# Antibody mutations at the N-terminus of an acyltransferase

An arginine near the N-terminus of acyl-[acyl-carrier-protein]--UDP-N-acetylglucosamine O-acyltransferase, from Pseudomonadota, marks the site examined here. It offers an antibody Fv a positive charge, a long side chain to lie against, and backbone groups for hydrogen bonding. All structures and outcomes below are computed predictions, and none comes from an experiment.

Target sequence: MNVIHRSSIVDQKAILGTNIEIGPFCTVGPGVKIGNGCKLVSHVVLDGDTDIGDRNTFYPFAIIGAEPQDKKYQQ

Starting Fv: VH: EVQLVESGGGVVQPGGSLRLSCAASGFTFSDYLMHWVRQAPGKGLEWVSVILYDSIKKYYADSVKGRFSISRDDSKNSLYLQMNSLRTEDTALYYCAKDTEYLSDYIPTDMLAMDVWGQGTTVTVSS VL: QSVLTQPPSASGTPGQRVTISCSGSSSKFAYAYINWYQQLPGTAPKLLIYSNNKRPSGVPDRFSGSKSGTSASLAISGLQSEDEADYYCAATERILVIVFGGGTKLTVL

The predicted pose of the binder on its target:
């Protein structure tokens, strides 16, 4: 059984395995694949073309595959 | 008794629009996910769309994405399907269906099941 | 895009056991939760089995579901004439996206 907190946004094109828990205020983009048994605790951003293996846990404020937010990065 | 009654079907030309309605009674409408499913004449079932609690999240079959819009009005116990840019292949009997999934902070997204269905409303798209 | 494959027809005589299969790709199907819907002629579908093998209240225990890695089955024991209907398997293909099989027309001889 996969569960997604109602405050989280998971794109319809994302590919999820089984036994996934997505906690509050998470974002999962369309190019993301998540393996079995993964947990996003809260405030996690998975974006880009990202393939996550099985049984990974992401803790609050983890950002994977997103563009840098530092003003010094321009691309 | 849980009851779903669809309306708003009709005959329309290709490229036209229709808005379907589904009136719900006998359960707390705002606590449940709601679906549209269609069945072309002589064909099988095709899932169309789901809307989550209180209209925030919506999911669509690829065949209708960008053309159809699901919505709900919990104060009126009503589900809607706005169908735009209609094509002849959209001709079908359209069912409204209630999911078994019950309001919670966490939504089980891979175990959906439609436990109550309406009798459907017919949409015909022809020249 | 997943495809759920069912035989287009099945038949049996009253009192017999009939099975209807539903198959999909092993990479997605192995983890899917399979539902079965019954559609009597001229009526709306009815949920018959959910979560692979669970019966809603009011569904007789002669209807049962099972699932293995690449196949699911609906079994109807003690076949009755009123069981003549179309039967559909369904799975959640992606996040909140549902796919139906093509349906099986069951004839009771």
């Amino acid at each position: 059984m996969n569960v997604i907190h109602r405050s989280s946004i998971v794109d319809q094109k994302a590919i999820l395995g089984t036994n996934i828990e997505i906690g509050p205020f998470c974002t999962v983009g369309p190019g993301v694949k998540i393996g079995n048994g993964c947990k996003l605790v809260s405030h996690v951003v998975l974006d880009g073309d990202t393939d996550i293996g099985d049984r990974n846990t992401f803790y609050p404020f983890a950002i994977i595959g997103a563009e840098p937010q530092d003003k010094k990065y321009q691309q | 008794e849980v009851q779903l009654v669809e309306s708003g079907g009709g005959v329309v030309q290709p490229g036209g629009s229709l808005r379907l309605s589904c009136a719900a009674s006998g359960f707390t409408f705002s606590d449940y996910l709601m679906h549209w499913v269609r069945q072309a004449p002589g064909k099988g079932l095709e899932w169309v769309s789901v809307i989550l609690y209180d209209s925030i999240k919506k999911y669509y079959a690829d065949s209708v994405k960008g053309r159809f819009s699901i919505s709900r009005d919990d104060s009126k116990n009503s589900l809607y399907l706005q169908m735009n840019s209609l094509r002849t292949e959209d001709t079908a009997l359209y069912y409204c269906a209630k999911d078994t999934e019950y309001l919670s902070d966490y939504i089980p997204t891979d175990m959906l099941a439609m436990d109550v269905w309406g009798q459907g409303t017919t949409v015909t798209v022809s020249s | 895009q997943s495809v759920l494959t069912q035989p287009p027809s099945a038949s049996g005589t009253p009192g017999q056991r009939v099975t209807i299969s539903c198959s999909g790709s092993s990479s997605k199907f192995a983890y899917a939760y399979i539902n079965w819907y019954q559609q009597l002629p001229g009526t709306a579908p009815k949920l018959l089995i959910y979560s692979n093998n669970k019966r809603p209240s009011g569904v007789p225990d002669r209807f049962s579901g099972s699932k293995s890695g690449t196949s699911a089955s609906l079994a109807i024991s003690g076949l009755q004439s009123e069981d003549e209907a179309d039967y559909y398997c369904a799975a959640t293909e992606r996040i909140l996206v549902i796919v139906f099989g093509g349906g099986t027309k069951l004839t009771v001889l």

Antibody residues are marked HC (heavy chain) or LC (light chain) and numbered sequentially along each chain; unmarked residues belong to the target. Initially, HC CDR3 pairs its backbone with target Asn2, Ile4 and Arg6, while HC CDR2 reaches Arg6, Val10 and Gln12. Each candidate is made from the incumbent, the best design so far.

## 1. HC Asp110→Thr/Met111→Leu

Here HC Asp110→Thr/Met111→Leu is examined. Both original residues rest against target Met1, and the aspartate also contacts Asn2 and hydrogen-bonds to its backbone. Predicted binding is diminished, and the incumbent stays. The candidate cannot be placed reliably, so contacts do not explain the loss.

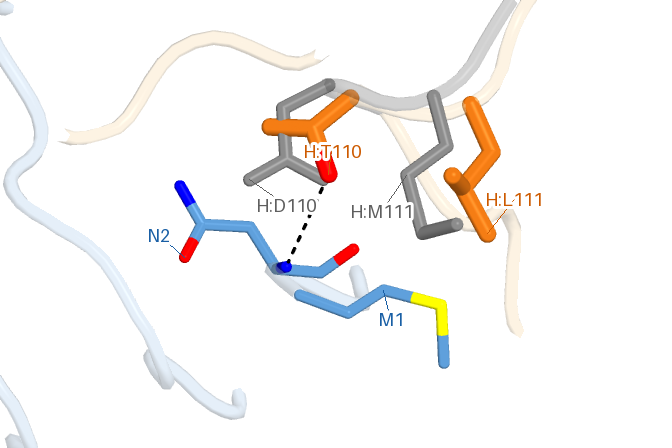
HC Asp110→Thr/Met111→Leu is shown beside Met1 and Asn2, with old side chains gray, new ones orange and target residues blue. Throughout, dashed lines are the polar contacts of just the one model drawn; the text goes by what most predictions agree on, which may be fewer bonds.

## 2. HC Leu103→Ile/Ile107→Val

In CDR3, HC Leu103 grazes target Arg6, while HC Ile107 lies against it and pairs with the Ile4 backbone. According to the structural model, the two mutations together decrease binding, and they are dropped. Both are conservative, but no dependable structure shows which matters.

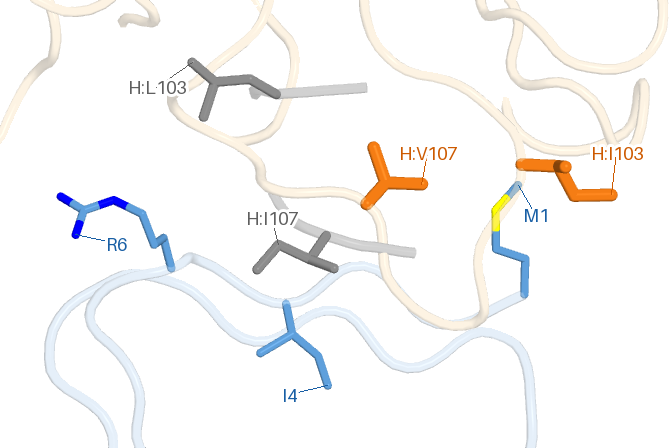
HC Leu103→Ile/Ile107→Val is shown with target Met1, Ile4 and Arg6.

## 3. HC Ile107→Phe/Asp110→His

This candidate puts rings at two CDR3 positions, one meeting target Ile4 and Arg6, the other Met1 and Asn2. The thing to know is that it weakens the predicted interaction, so the incumbent remains. Bulky rings may crowd the paired backbones, although the geometry is uncertain.

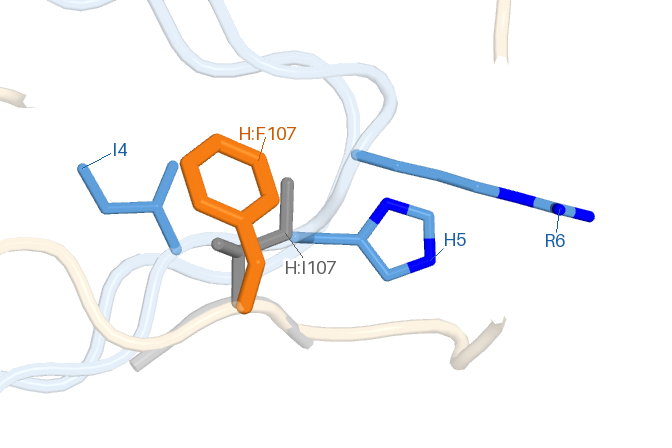
HC Ile107→Phe is shown with target Ile4, His5 and Arg6.

## 4. HC Asp105→Phe/LC Tyr31→Gln

HC Asp105 pairs with the backbone of target Arg6, and LC Tyr31, in CDR1, leans on Thr18. Relative to the incumbent, the candidate is predicted to bind far worse and is discarded. It removes a negative charge near the arginine and a ring at Thr18, but without a trustworthy structure neither can be singled out.

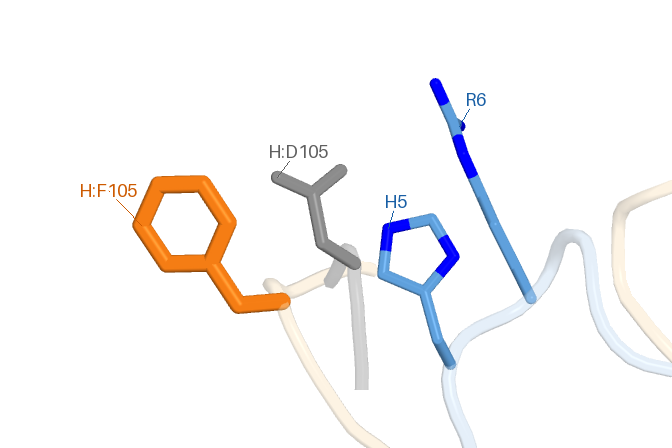
HC Asp105→Phe is overlaid on the incumbent's pose beside target His5 and Arg6.

## 5. HC Tyr59→Ser/Asp105→Arg/Thr109→Ile/LC Tyr31→Asn

Here four mutations are examined. HC Tyr59 meets target Val10 and Gln12, HC Asp105 meets Arg6, HC Thr109 meets Asn2 and Ile4, and LC Tyr31 meets Thr18. Computed binding is diminished, and the set is dropped. Repulsion between the new arginine and Arg6 is plausible, though the complex is too uncertain to confirm it.

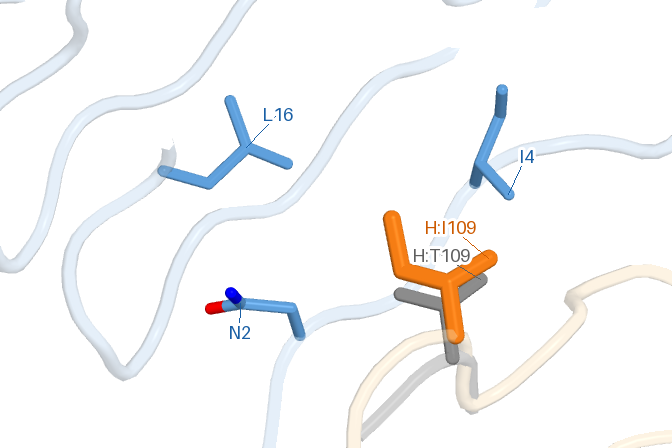
HC Thr109→Ile is shown with target Asn2, Ile4 and Leu16.

## 6. HC Lys57→Thr/LC Tyr31→Gln

HC Lys57, in CDR2, hydrogen-bonds to the target's Arg6 backbone, while LC Tyr31 contacts Thr18. According to the model, this pair greatly decreases binding, and the incumbent stands. No reliable arrangement emerges. Threonine may be too short to reach Arg6, and the glutamine shared with candidate 4 is also suspect.

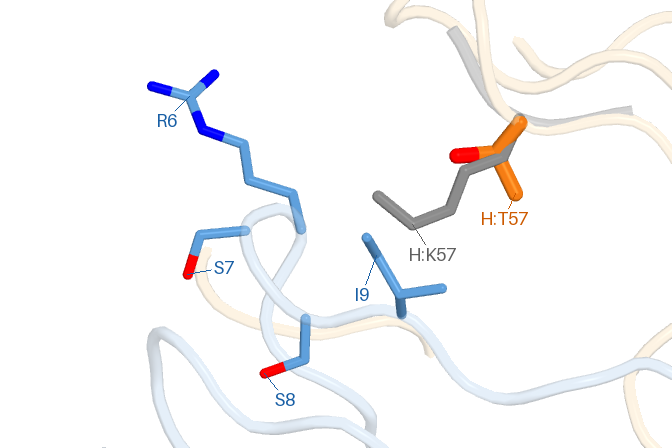
HC Lys57→Thr is overlaid on the incumbent's pose beside target Arg6, Ser7, Ser8 and Ile9.

## 7. HC Pro108→Ala

HC Pro108 touches target Met1 and lies between the CDR3 residues that pair with Ile4 and Asn2. The key finding is that alanine strengthens the predicted interaction, giving a new incumbent. The Met1 contact persists, so contacts alone do not explain the gain. Removing proline's ring may let the backbone settle more easily along the target strand.

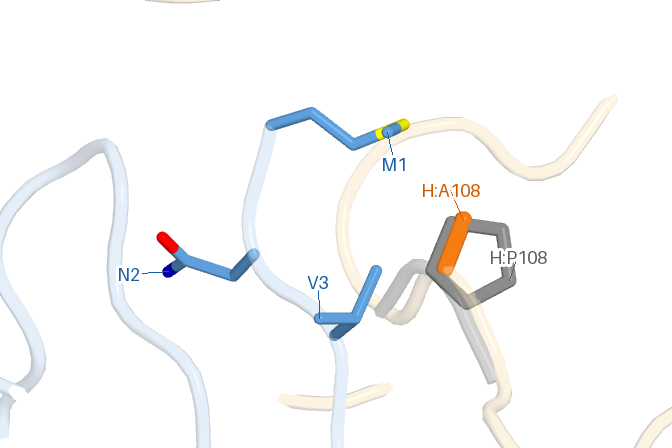
HC Pro108→Ala is shown with target Met1, Asn2 and Val3.

## 8. LC Val97→Ile

LC Val97, in CDR3, sits against target Gln12. Relative to the incumbent, the isoleucine candidate is expected to bind about the same and is not adopted. It keeps that contact, suggesting that an extra carbon adds little beside this polar residue.

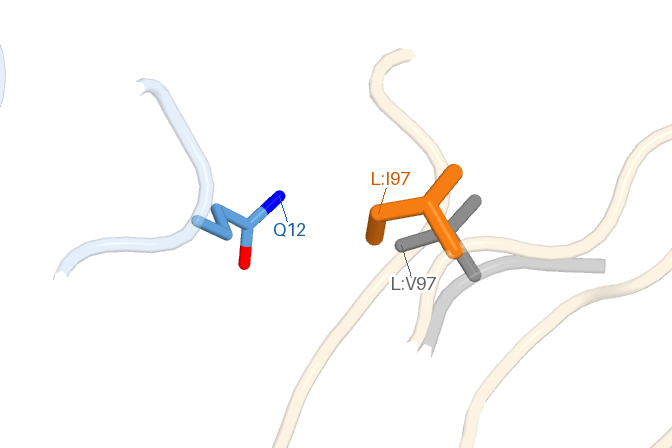
LC Val97→Ile is shown with target Gln12.

## 9. HC Asp105→Trp

Here HC Asp105→Trp is examined. In the incumbent, the aspartate makes both a backbone hydrogen bond and a salt bridge with target Arg6. Predicted binding is diminished, so aspartate stays. Tryptophan keeps the backbone bond and lies against His5 and Arg6, but forfeits the salt bridge. A small acidic residue seems preferable here, consistent with candidates 4 and 5.

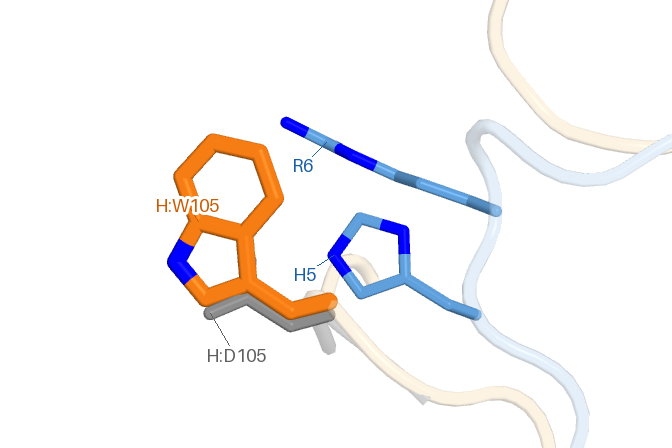
HC Asp105→Trp is shown with target His5 and Arg6.

## 10. HC Tyr53→Trp/Ile56→Ser

Neither original CDR2 residue touches the target consistently. According to the structural model, the pair increases binding, and both mutations carry forward.

The tryptophan only brushes Arg6, and the serine makes no lasting contact. Elsewhere, HC Asp54 gains a salt bridge with Arg6, HC Lys57 bonds to the Ser8 backbone and HC Asp105 meets His5, while LC Val97 loses its contact with Gln12. The benefit may therefore be indirect, through repositioned neighbours.

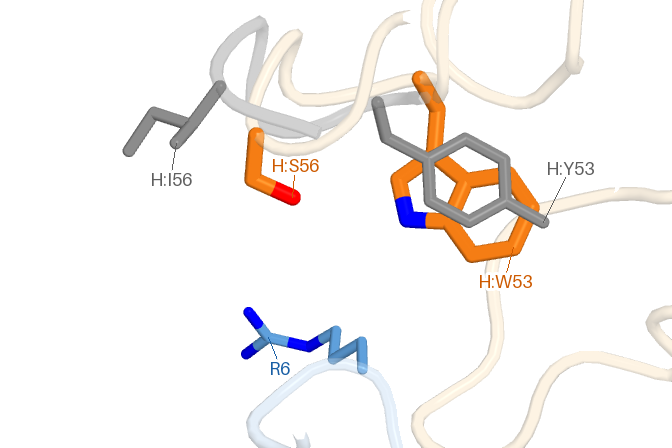
HC Tyr53→Trp/Ile56→Ser is shown with target Arg6.

## 11. HC Lys57→His/Ile107→Val

Both original side chains rest against target Arg6; the lysine also bonds to the Ser8 backbone, and the isoleucine pairs with Ile4. The main point is that these mutations strengthen the modelled interaction, and both are kept.

Histidine bonds to the Arg6 and Ser8 backbones and touches Ile9. Valine retains the Ile4 pairing but releases Arg6. HC Trp53 settles against His5 and Arg6, and HC Tyr59 regains its bond to Val10. Both Arg6 salt bridges disappear, as does the packing of LC Tyr33 against Met1, suggesting that fit and backbone bonds can outweigh charge pairing. The same valine appears in candidate 2, so its own contribution is unclear.

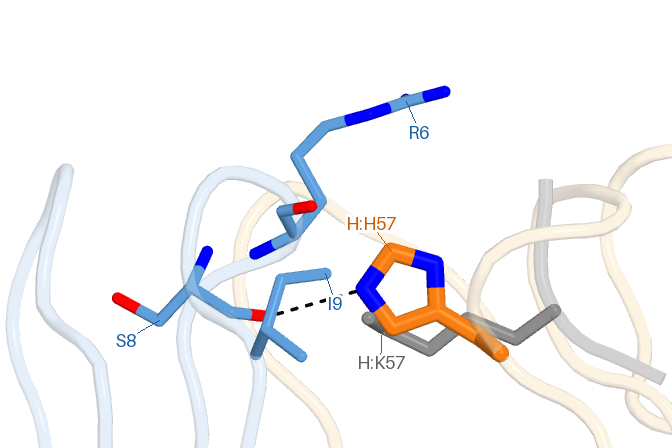
HC Lys57→His is shown with target Arg6, Ser8 and Ile9.

## 12. HC Ser56→Asp/LC Tyr33→Ser/Arg94→Tyr

HC Ser56 and LC Arg94 skim target Ile9 and Gln12, respectively, and LC Tyr33 hydrogen-bonds to the Met1 backbone. Relative to the incumbent, this candidate is expected to bind much worse and is set aside. Its placement is unresolved. Serine may fall short of Met1, but either other mutation could contribute.

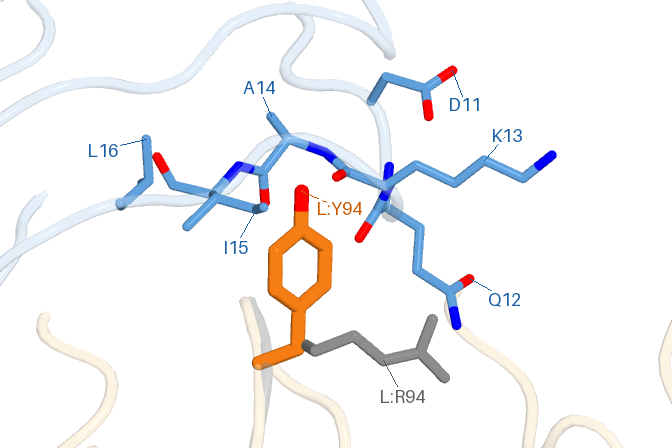
LC Arg94→Tyr is overlaid on the incumbent's pose beside target Asp11 through Leu16.

## 13. HC Ser104→Gly/LC Phe29→Met/Ile95→Val

Here mutations in three loops are examined. HC Ser104 grazes target Arg6, LC Phe29 has no stable contact, and LC Ile95 touches Ile4, Val10 and Gln12. Predicted binding is enhanced, and all three carry forward.

Glycine still grazes Arg6, and methionine remains without a steady partner. Valine contacts Val10 and Leu16, while HC Trp53 extends its packing to Ile4. The smaller branched residue may suit this hydrophobic patch, or glycine may ease the loop's conformation.

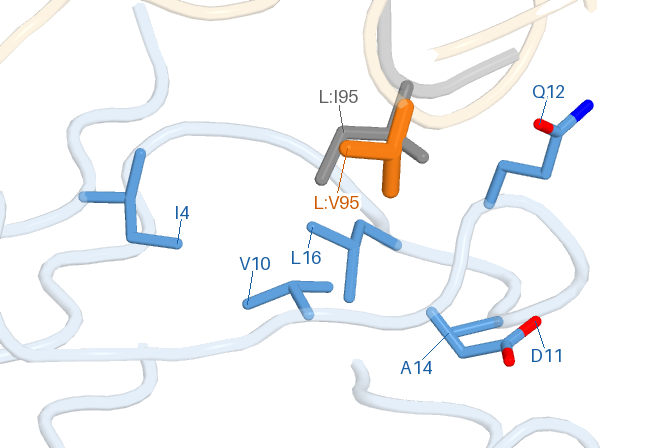
LC Ile95→Val is shown with target Ile4, Val10, Asp11, Gln12, Ala14 and Leu16.

## 14. HC Ser55→Asp/Lys58→Thr/Thr109→Ile/LC Tyr31→Asp

HC Ser55 has no persistent contact, HC Lys58 brushes target Gln12, HC Thr109 pairs with Asn2 and touches Ile4, and LC Tyr31 meets Thr18. According to the model, the combination increases binding, and it becomes the incumbent.

Isoleucine keeps the backbone bond and lies against both Asn2 and Ile4. LC Asp31 retains Thr18, LC Val95 gains Gln12, and neither new CDR2 residue engages the target steadily. Added nonpolar surface at HC 109 may help, although the same isoleucine does not rescue candidate 5.

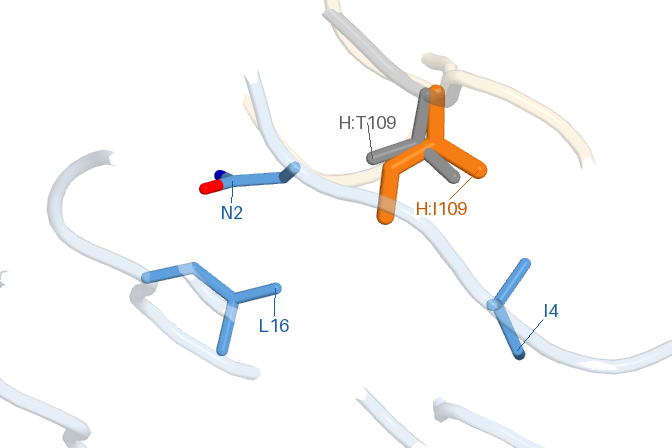
HC Thr109→Ile is shown with target Asn2, Ile4 and Leu16.

## 15. LC Tyr33→Phe/Val97→Leu

LC Tyr33 bonds to the target's Met1 backbone, and LC Val97 again rests on Gln12. The thing to know is that the pair leaves the predicted interaction about the same, so the incumbent stays. Both new residues only skim those partners. The hydrogen bond vanishes with the hydroxyl, suggesting that it contributes little.

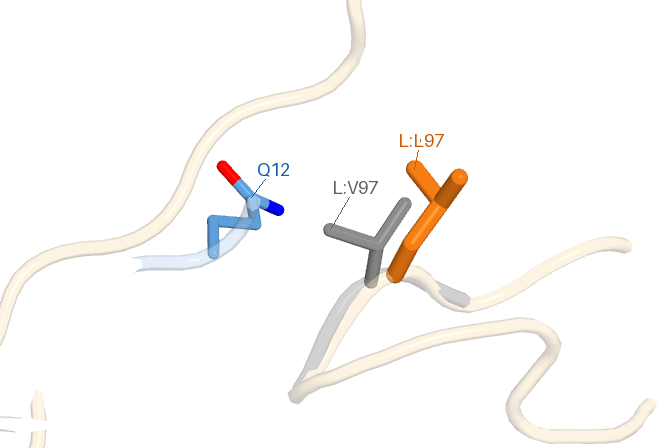
LC Val97→Leu is shown with target Gln12.

## 16. HC Tyr59→Lys

HC Tyr59 hydrogen-bonds to the target's Val10 backbone and lies against Gln12. Relative to the incumbent, the lysine candidate is predicted to bind worse and is not kept. Lysine preserves both contacts, but HC Trp53 loses Ile4. A rigid ring may support CDR2 better than a flexible chain, which also fits the result with serine in candidate 5.

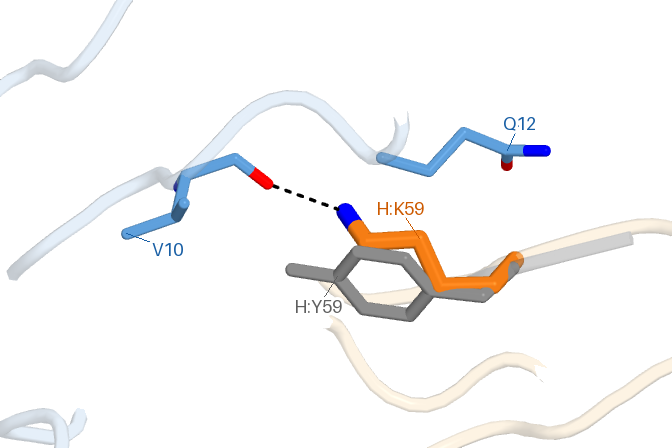
HC Tyr59→Lys is shown with target Val10 and Gln12.

## What the predictions favor

Candidate 14 is the best design overall and is predicted to bind far better than the starting Fv, with a confidently modelled interface.

Final Fv: VH: EVQLVESGGGVVQPGGSLRLSCAASGFTFSDYLMHWVRQAPGKGLEWVSVILWDDSHTYYADSVKGRFSISRDDSKNSLYLQMNSLRTEDTALYYCAKDTEYLGDYVAIDMLAMDVWGQGTTVTVSS VL: QSVLTQPPSASGTPGQRVTISCSGSSSKMADAYINWYQQLPGTAPKLLIYSNNKRPSGVPDRFSGSKSGTSASLAISGLQSEDEADYYCAATERVLVIVFGGGTKLTVL

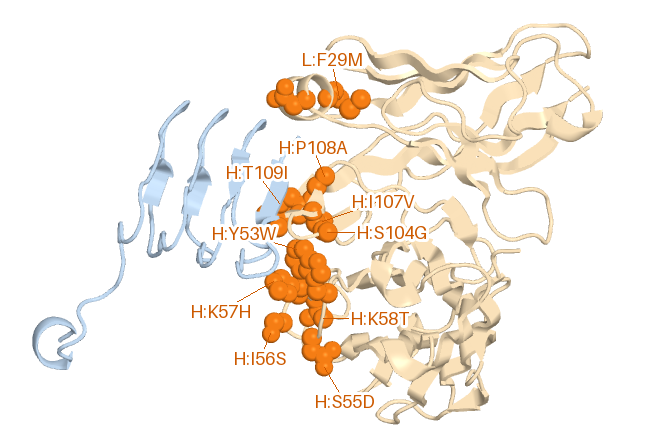
The final complex shows the target in pale blue and the Fv in pale orange, with side chains that differ from the start as orange spheres.

The predictions favor an HC CDR3 that pairs with the target backbone at Arg6, Ile4 and Asn2, using aspartate at HC 105 and branched aliphatic residues at HC 107 and 109. Alanine at HC 108 is the only gain traced to a single mutation. HC Tyr106 covers Val3 through His5 and Gly23, while HC Asp110 and HC Met111 flank Met1.

Around Arg6, the favored combinations place rings at HC 53 and 57, with tryptophan for packing and histidine for bonds to the backbone. Tyrosine suits HC 59 beside Val10 and Gln12, and a compact hydrophobic residue at LC 95 meets Val10 and Leu16. LC 97 tolerates several aliphatic residues, LC 33 can apparently spare its hydroxyl, and LC 31 need not be aromatic.

The predictions disfavor tryptophan at HC 105 and lysine at HC 59, even though both preserve hydrogen bonds. Evidence from combined mutations also cautions, less firmly, against other bulky or positive residues at HC 105, phenylalanine at HC 107, replacing HC Asp110, glutamine at LC 31, and short side chains at HC 57 or LC 33.